Side-chain replacements in a nanobody against a Eubacteriales regulatory protein

The starting design is a nanobody (VHH) modelled against a regulatory protein from Eubacteriales, with its three binding loops resting on a largely nonpolar patch of strands and helix.

Target sequence, possibly one domain of the protein: MKFVDIGFGNIASAERILCIAAADSAPIRRMIQDARDRSMLVDACAGKKCRSVIVMDSDHVVTSAIEVNELREELRR

Starting nanobody: QLQLVESGGGLVQAGGSMRLSCAASRNVDDYFVGWHRQAPGKQRELVAKILYEFIYYADSVKGRFTISRDNTKNTVYLQMNSLKVEDTAVYYCAASKLFGRGEYWGQGTQVTVSS

Predicted structure:
Amino acid sequence: MKFVDIGFGNIASAERILCIAAADSAPIRRMIQDARDRSMLVDACAGKKCRSVIVMDSDHVVTSAIEVNELREELRR
Amino acid sequence: QLQLVESGGGLVQAGGSMRLSCAASRNVDDYFVGWHRQAPGKQRELVAKILYEFIYYADSVKGRFTISRDNTKNTVYLQMNSLKVEDTAVYYCAASKLFGRGEYWGQGTQVTVSS
Repeated sequence: MKFVDIGFGNIASAERILCIAAADSAPIRRMIQDARDRSMLVDACAGKKCRSVIVMDSDHVVTSAIEVNELREELRR
Repeated sequence: QLQLVESGGGLVQAGGSMRLSCAASRNVDDYFVGWHRQAPGKQRELVAKILYEFIYYADSVKGRFTISRDNTKNTVYLQMNSLKVEDTAVYYCAASKLFGRGEYWGQGTQVTVSS
């Protein structure tokens, strides 16, 4: 089982990550707020600007300050 | 209610290409829409799905299959290239909202890849 660093000491299982995208469109911002309202949001940005959004196979939404391309490079490894 | 209708399946030679379409009866912009497949005697497996900029592919199809959507037509496509005999299956379109309020399925379309 492979883990990926999502910032500020947080890690995620790479096998549980369904997909990722940049955190900068209106539909994705609405999705993040919906996840927060349902207690399905894991905020790993630690007060910094969130740059990427991760959808887990459990439907949890994770926000990270790591840029999406950097996460993609980590998942490739 | 949401109805999903697949089209585009059929018989194709190995190495060939095929495009599947999934037409939705109404707007699905906020749904993960995607494709599952079931080969004889095997469990149904997720092949690909798309929501906004999020795209997922199963490892077995990465680099060969491409999912896309046309929201003006409420349609999702699966372009299948470099087809292999092991891609032979019934392909089902499925749609679900994140944070699950049910899941909708099409009737399936047969894809047969001959060697």

Residues are numbered sequentially along each chain, without an antibody numbering scheme. In CDR1, Phe32 lies against target Cys19 and Val55. In CDR2, Lys49 and Tyr56 meet target Leu18, Tyr52 and Glu53 reach target Ile28, and Phe54 sits between strands and helix. CDR3 places Leu98 and Phe99 between the helix and target Asp59.

All structures and effects here are computed rather than measured, and each outcome comes from comparing predicted interfaces. Each variant makes one replacement in the running best, which at first is the starting design.

Problem: Nanobody Tyr52 rests on Pro27 and Ile28 of the target helix. What does Tyr52→Ser do?

Solution: It is predicted to diminish binding, so Tyr52 stays. No reliable pose emerges, but serine is probably too short to cover these nonpolar residues.

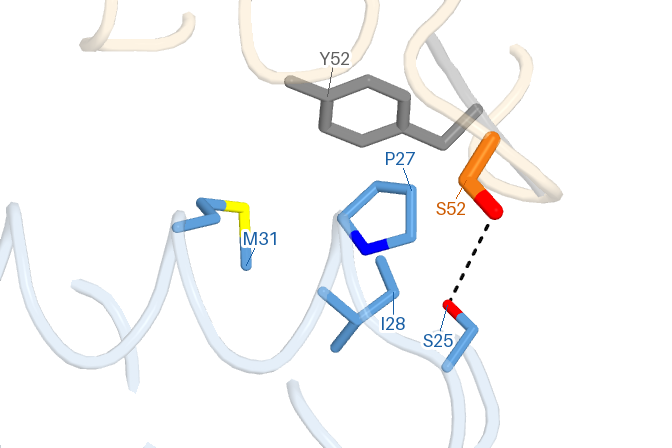
Tyr52→Ser, with the old side chain gray, the new one orange, and target Ser25, Pro27, Ile28 and Met31 blue. Each close-up shows one of several predicted models, with close polar atoms joined by dashes; a bond that most other predictions lack is treated as absent in the text.

Problem: In CDR3, Leu98 touches target Met31 and Asp59. How does Leu98→Ile fare?

Solution: The modelled interaction gets weaker, and leucine is kept. The variant's placement is uncertain. Isoleucine has the same volume but branches nearer the backbone, which may fit this spot poorly.

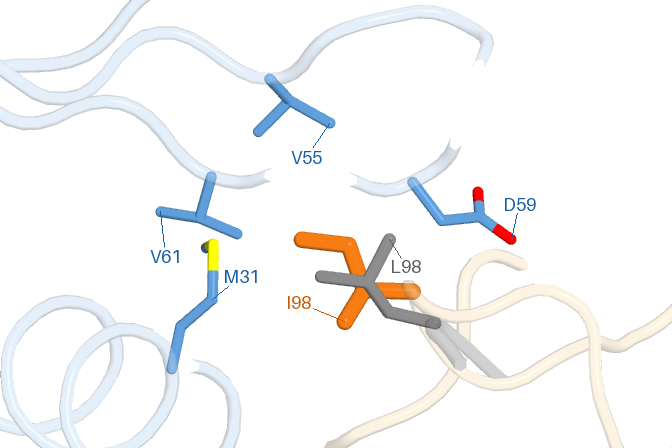
Leu98→Ile beside target Met31, Val55, Asp59 and Val61.

Problem: Nanobody Phe54 contacts target Cys19, Ile20, Ala21, Val53 and Val55 in the strands, and Ile28 and Met31 in the helix. What follows from Phe54→Val?

Solution: The replacement is predicted to impair binding and is dropped. Its contacts cannot be assigned, though valine plausibly leaves much of this hydrophobic pocket empty.

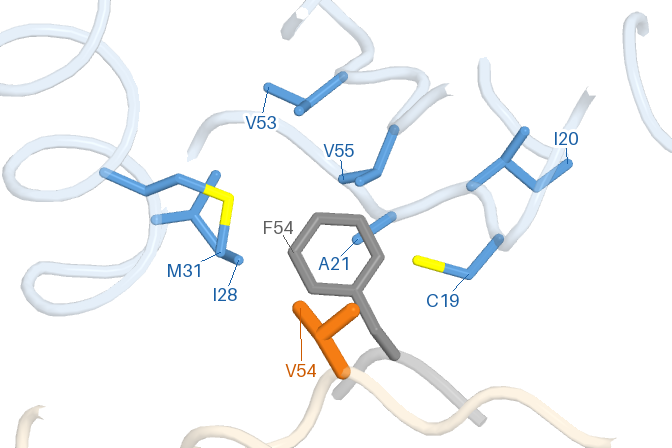
Phe54→Val among target Cys19, Ala21, Ile28, Met31 and Val55.

Problem: Gly100 in CDR3 has no consistent contact with the target. What is the effect of Gly100→Glu?

Solution: It is predicted to boost binding greatly, and this variant becomes the running best. Glu100 only grazes target Arg38, so direct contact hardly explains the gain. Attraction between opposite charges may help, as may a less flexible loop once glycine is gone.

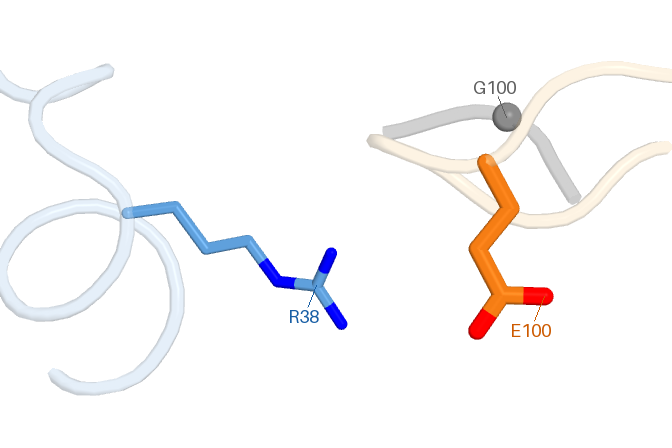
Gly100→Glu near target Arg38.

Problem: Glu53 in CDR2 leans on target Ile28. What happens with the nonpolar replacement Glu53→Ile?

Solution: The modelled interface deteriorates sharply, so Glu53 remains. There is no dependable pose to inspect. Despite its nonpolar neighbor, this position may need a polar tip facing water or the nearby target loop.

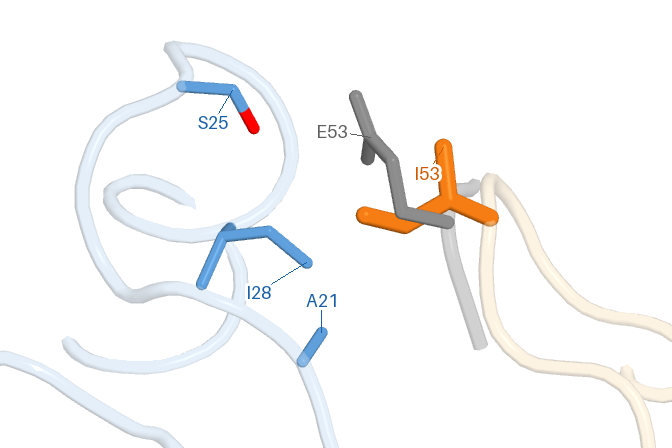
Glu53→Ile with target Ala21, Ser25 and Ile28.

Problem: Glu53→Tyr puts a ring where the nanobody's glutamate meets target Ile28. How does the prediction respond?

Solution: The modelled interaction gets much weaker, and the variant is set aside. It cannot be placed with confidence. Tyrosine's hydroxyl, uncharged and on a bulky ring, is presumably a poor substitute for a flexible carboxylate side chain.

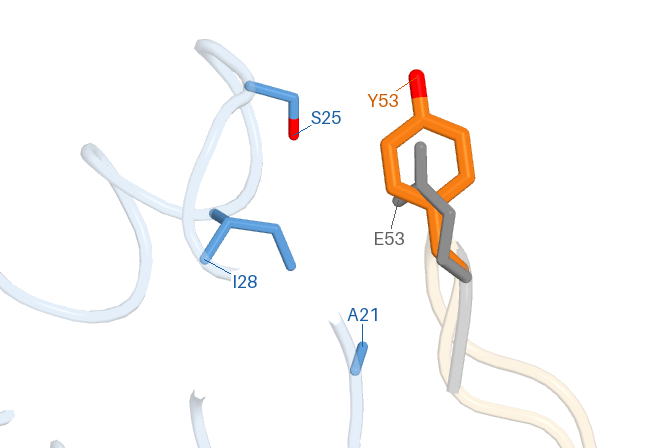
Glu53→Tyr with target Ala21, Ser25 and Ile28.

Problem: Nanobody Leu98 lies between target Met31 and Asp59. What comes of Leu98→Phe?

Solution: This is predicted to impair binding severely, and Leu98 stays. The pose is unresolved, but a broad, rigid ring may crowd the space that leucine occupies.

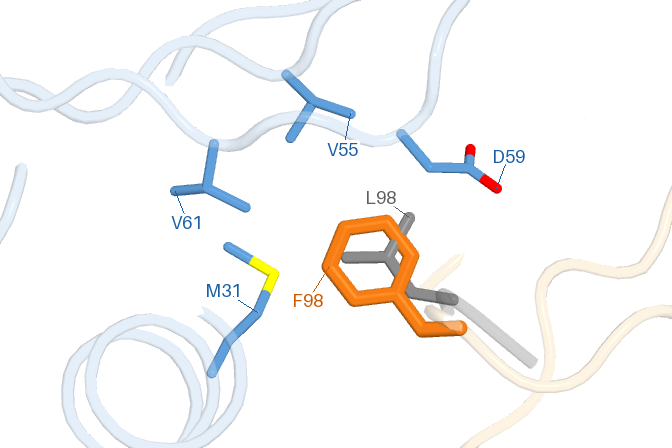
Leu98→Phe beside target Met31, Val55, Asp59 and Val61.

Problem: Tyr56 in CDR2 covers Leu18 on a target strand. What does Tyr56→Ala change?

Solution: The modelled interface deteriorates, so tyrosine is retained. Ala56 still touches Leu18, and nanobody Glu53 gains a hydrogen bond to target Ser25. That bond apparently fails to make up for the surface lost with the ring.

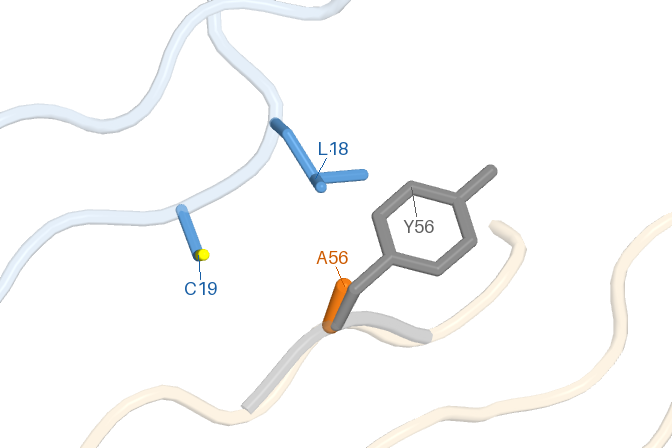
Tyr56→Ala next to target Leu18 and Cys19.

Problem: Nanobody Glu100 is only just in contact with target Arg38. How does Glu100→Trp compare?

Solution: Tryptophan is predicted to diminish binding, and Glu100 carries on. The ring brushes Arg38 just as lightly, which suggests that glutamate offers something through its charge that bulk does not supply.

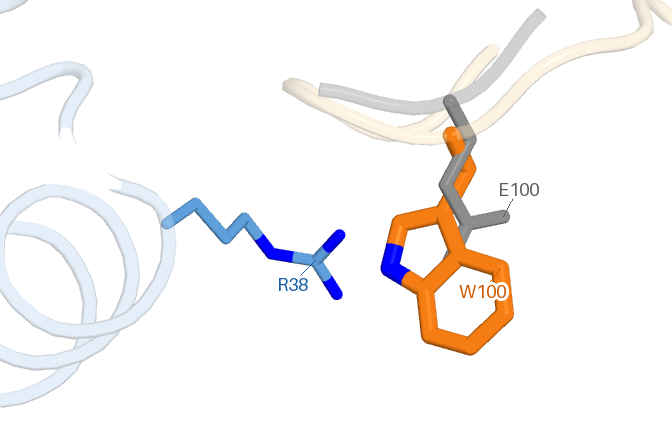
Glu100→Trp near target Arg38.

Problem: Phe99 in CDR3 nestles among target Asp34, Ala35, Arg38, Met40, Asp59 and Val61, with backbone hydrogen bonds to Arg38 and Asp59. What does Phe99→Lys do?

Solution: The modelled interaction becomes far weaker, and Phe99 is kept. No trustworthy pose results. Although aspartates are close by, the site probably needs a ring against its nonpolar surfaces, and Arg38 could repel lysine.

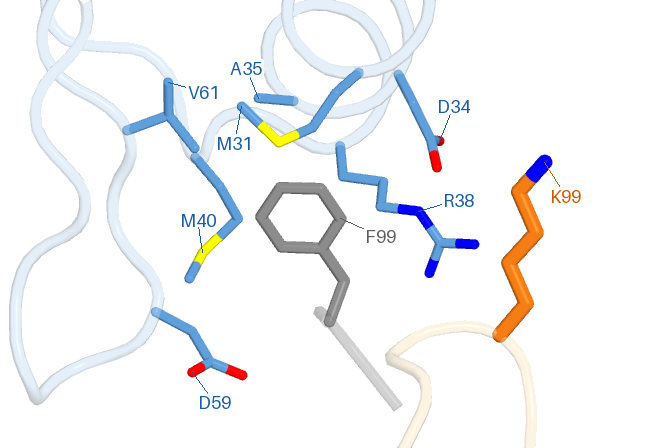
Phe99→Lys, overlaid on the earlier design's pose, with target Asp34, Arg38, Met40, Asp59 and Val61.

Problem: Nanobody Phe54 occupies the pocket formed by target Cys19, Ile20, Ala21, Ile28, Met31, Val53 and Val55. What is the result of Phe54→Leu?

Solution: The modelled interface improves greatly, and the running best now carries Leu54 with Glu100. Leucine keeps the pocket contacts except Val53, while nanobody Glu53 gains a hydrogen bond to target Ser25. Leucine reaches farther than valine yet is smaller than phenylalanine, so it may fill the pocket while letting CDR2 settle more comfortably.

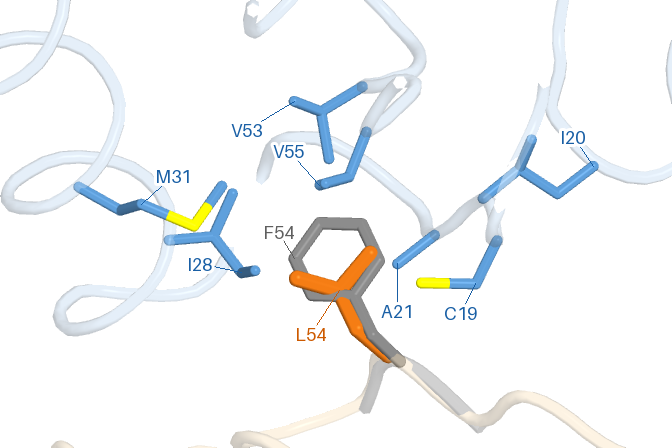
Phe54→Leu among target Cys19, Ala21, Ile28, Met31, Val53 and Val55.

Problem: Nanobody Leu54 now touches target Cys19, Ile20, Ala21, Ile28, Met31 and Val55. How does Leu54→Trp fare?

Solution: It is predicted to diminish binding drastically, so Leu54 stays. The variant has no clear placement, and the likeliest explanation is that the double ring overfills the pocket.

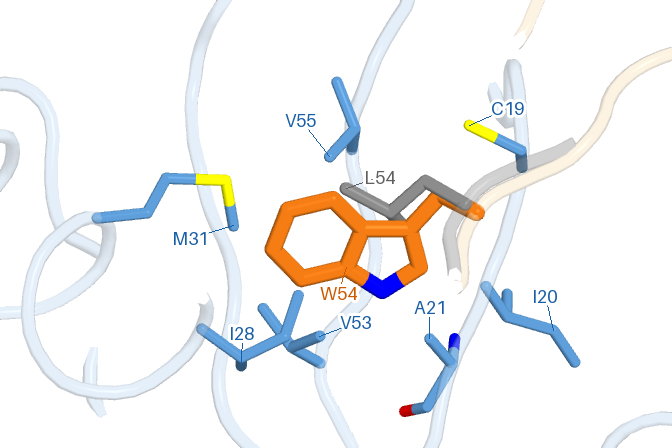
Leu54→Trp, overlaid on the earlier design's pose, with target Cys19, Ile28, Met31 and Val55.

Problem: Leu98→Met alters the CDR3 side chain that meets target Met31 and Asp59. What happens?

Solution: Predicted binding is essentially unchanged, and the running best keeps leucine. Met98 touches the same residues. Nanobody Phe99 gains a backbone hydrogen bond to target Arg38, while nanobody Tyr52 loses contact with target Met31. Flexible methionine can probably adopt a leucine-like shape that isoleucine and phenylalanine cannot.

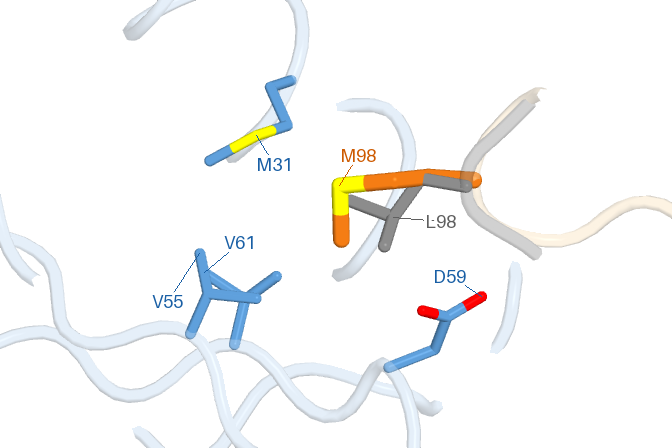
Leu98→Met beside target Met31, Val55, Asp59 and Val61.

Problem: In the running best, Phe32 of CDR1 rests on target Leu18 and Cys19. What follows from Phe32→Lys?

Solution: The modelled interaction weakens greatly, and the replacement is discarded. Its contacts are uncertain, but pressing a charge against this nonpolar stretch of strand is likely to be costly.

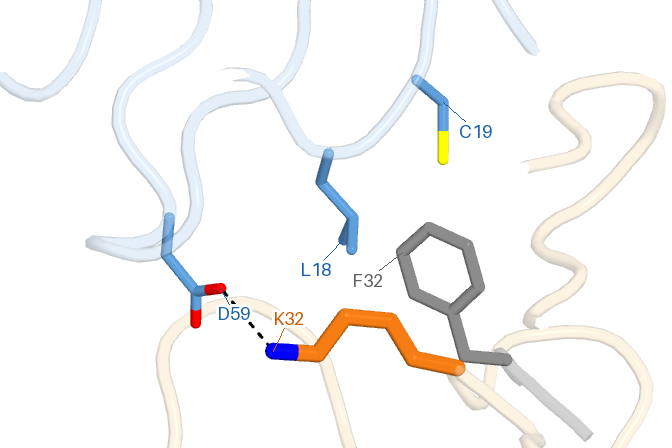
Phe32→Lys with target Leu18, Cys19 and Asp59.

Problem: Nanobody Leu54 bridges the target's strands and its helix residues Ile28 and Met31. What is the effect of Leu54→Ile?

Solution: The isomer is predicted to impair binding severely, leaving Leu54 in place. No reliable pose is found. Like valine, isoleucine branches next to the backbone, which may strain the loop or keep the side chain from seating in the pocket.

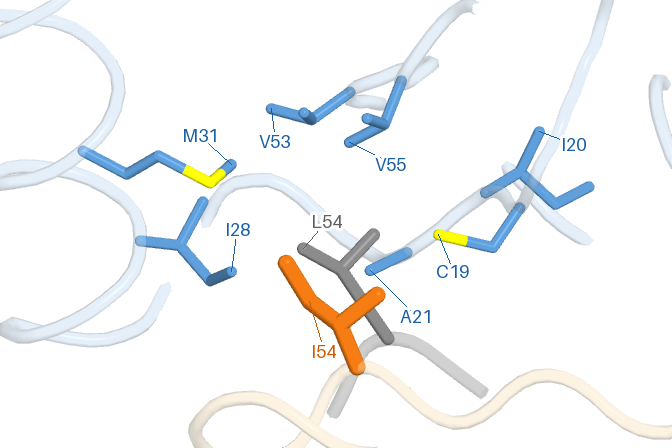
Leu54→Ile among target Cys19, Ala21, Ile28, Met31 and Val55.

Problem: Phe32→Trp enlarges the CDR1 ring that lies on target Leu18 and Cys19. How does the interface respond?

Solution: In the model it deteriorates badly, so Phe32 remains. Trp32 touches Leu18 but not Cys19, and nanobody Phe99 loses its backbone hydrogen bond to target Asp59. The larger ring may push CDR3 out of position.

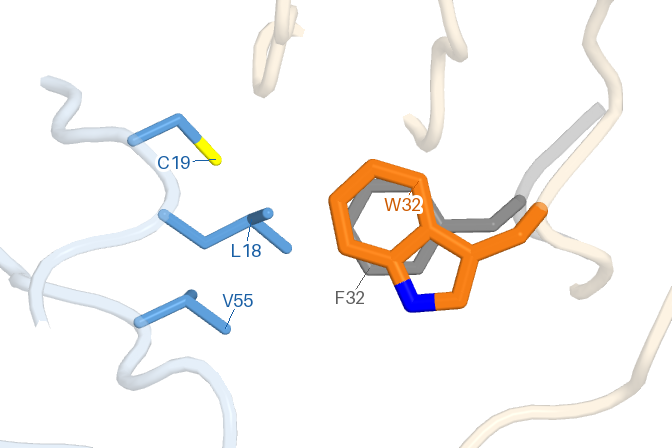
Phe32→Trp with target Leu18, Cys19 and Val55.

Problem: Nanobody Glu53 now forms a hydrogen bond with Ser25 in a target loop. What does Glu53→Leu do?

Solution: The modelled interaction gets far weaker, and glutamate is kept. Leu53 merely skims target Ile20 and Ala21, and its side chain cannot form the bond. Together with the isoleucine and tyrosine variants, this suggests that the carboxylate matters here.

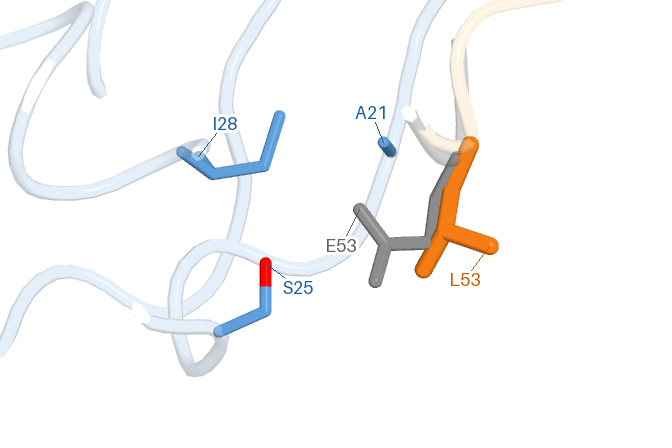
Glu53→Leu with target Ala21, Ser25 and Ile28.

Problem: Nanobody Tyr56 sits against target Leu18. What comes of Tyr56→Trp?

Solution: It is predicted to diminish binding greatly, so Tyr56 stays. Trp56 still lies on Leu18, and the contacts do not explain the loss. Tyrosine's shape or hydroxyl may matter, since alanine and tryptophan both lack them.

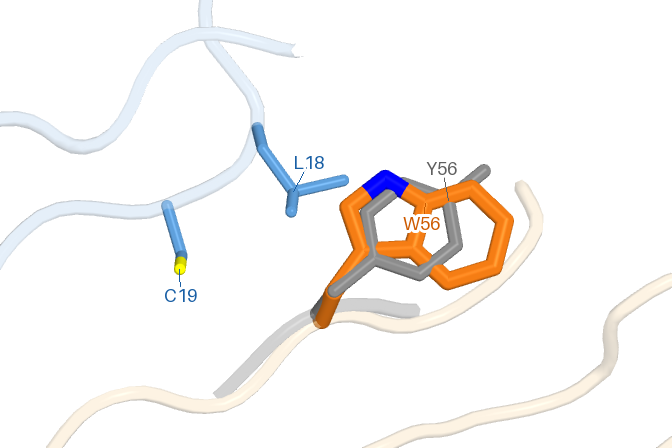
Tyr56→Trp next to target Leu18 and Cys19.

Problem: In the running best, Tyr52 spans target Pro27, Ile28 and Met31. How does Tyr52→Leu compare?

Solution: The modelled interface deteriorates steeply, and tyrosine is retained. Leu52 meets Pro27 and Ile28 but no longer reaches Met31. Like serine, it probably offers too little surface along the helix.

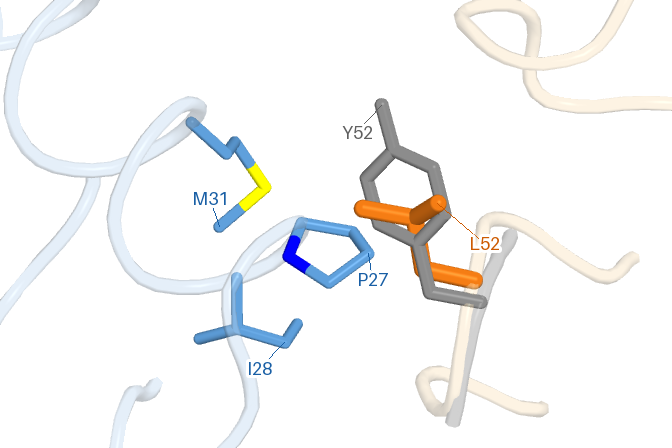
Tyr52→Leu against target Pro27, Ile28 and Met31.

The best design overall combines Phe54→Leu and Gly100→Glu: QLQLVESGGGLVQAGGSMRLSCAASRNVDDYFVGWHRQAPGKQRELVAKILYELIYYADSVKGRFTISRDNTKNTVYLQMNSLKVEDTAVYYCAASKLFERGEYWGQGTQVTVSS

It is predicted to bind far more strongly than the starting design. In its confidently modelled interface, nanobody Glu100 forms a salt bridge with target Arg38.

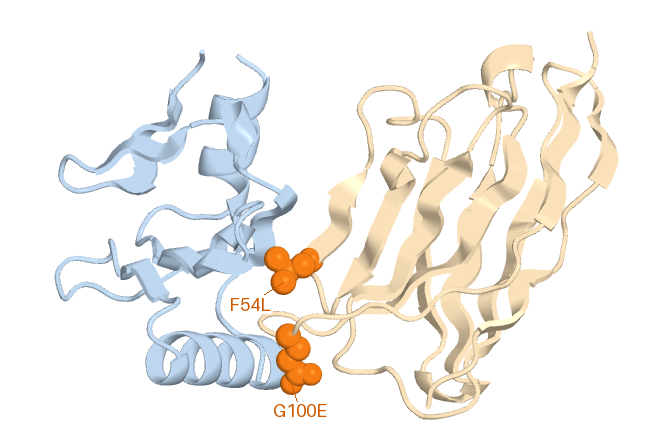
The whole final complex, with the target pale blue, the nanobody pale orange, and the side chains from Phe54→Leu and Gly100→Glu as orange spheres.

For this target, the predictions favor a closely fitted nonpolar core flanked by acidic side chains. On the nanobody, that means leucine at 54 in the pocket between strands and helix, leucine or methionine at 98, and phenylalanine at 32 and 99. Tyrosines at 52 and 56 cover the target's helix and Leu18, while glutamates at 53 and 100 pair with its Ser25 and Arg38.

The predictions disfavor branching next to the backbone or large rings at 54 and 98, lysine at 32 or 99, and tryptophan at 32, 56 or 100. They also argue against shrinking either tyrosine or trading Glu53 for a hydrophobic residue.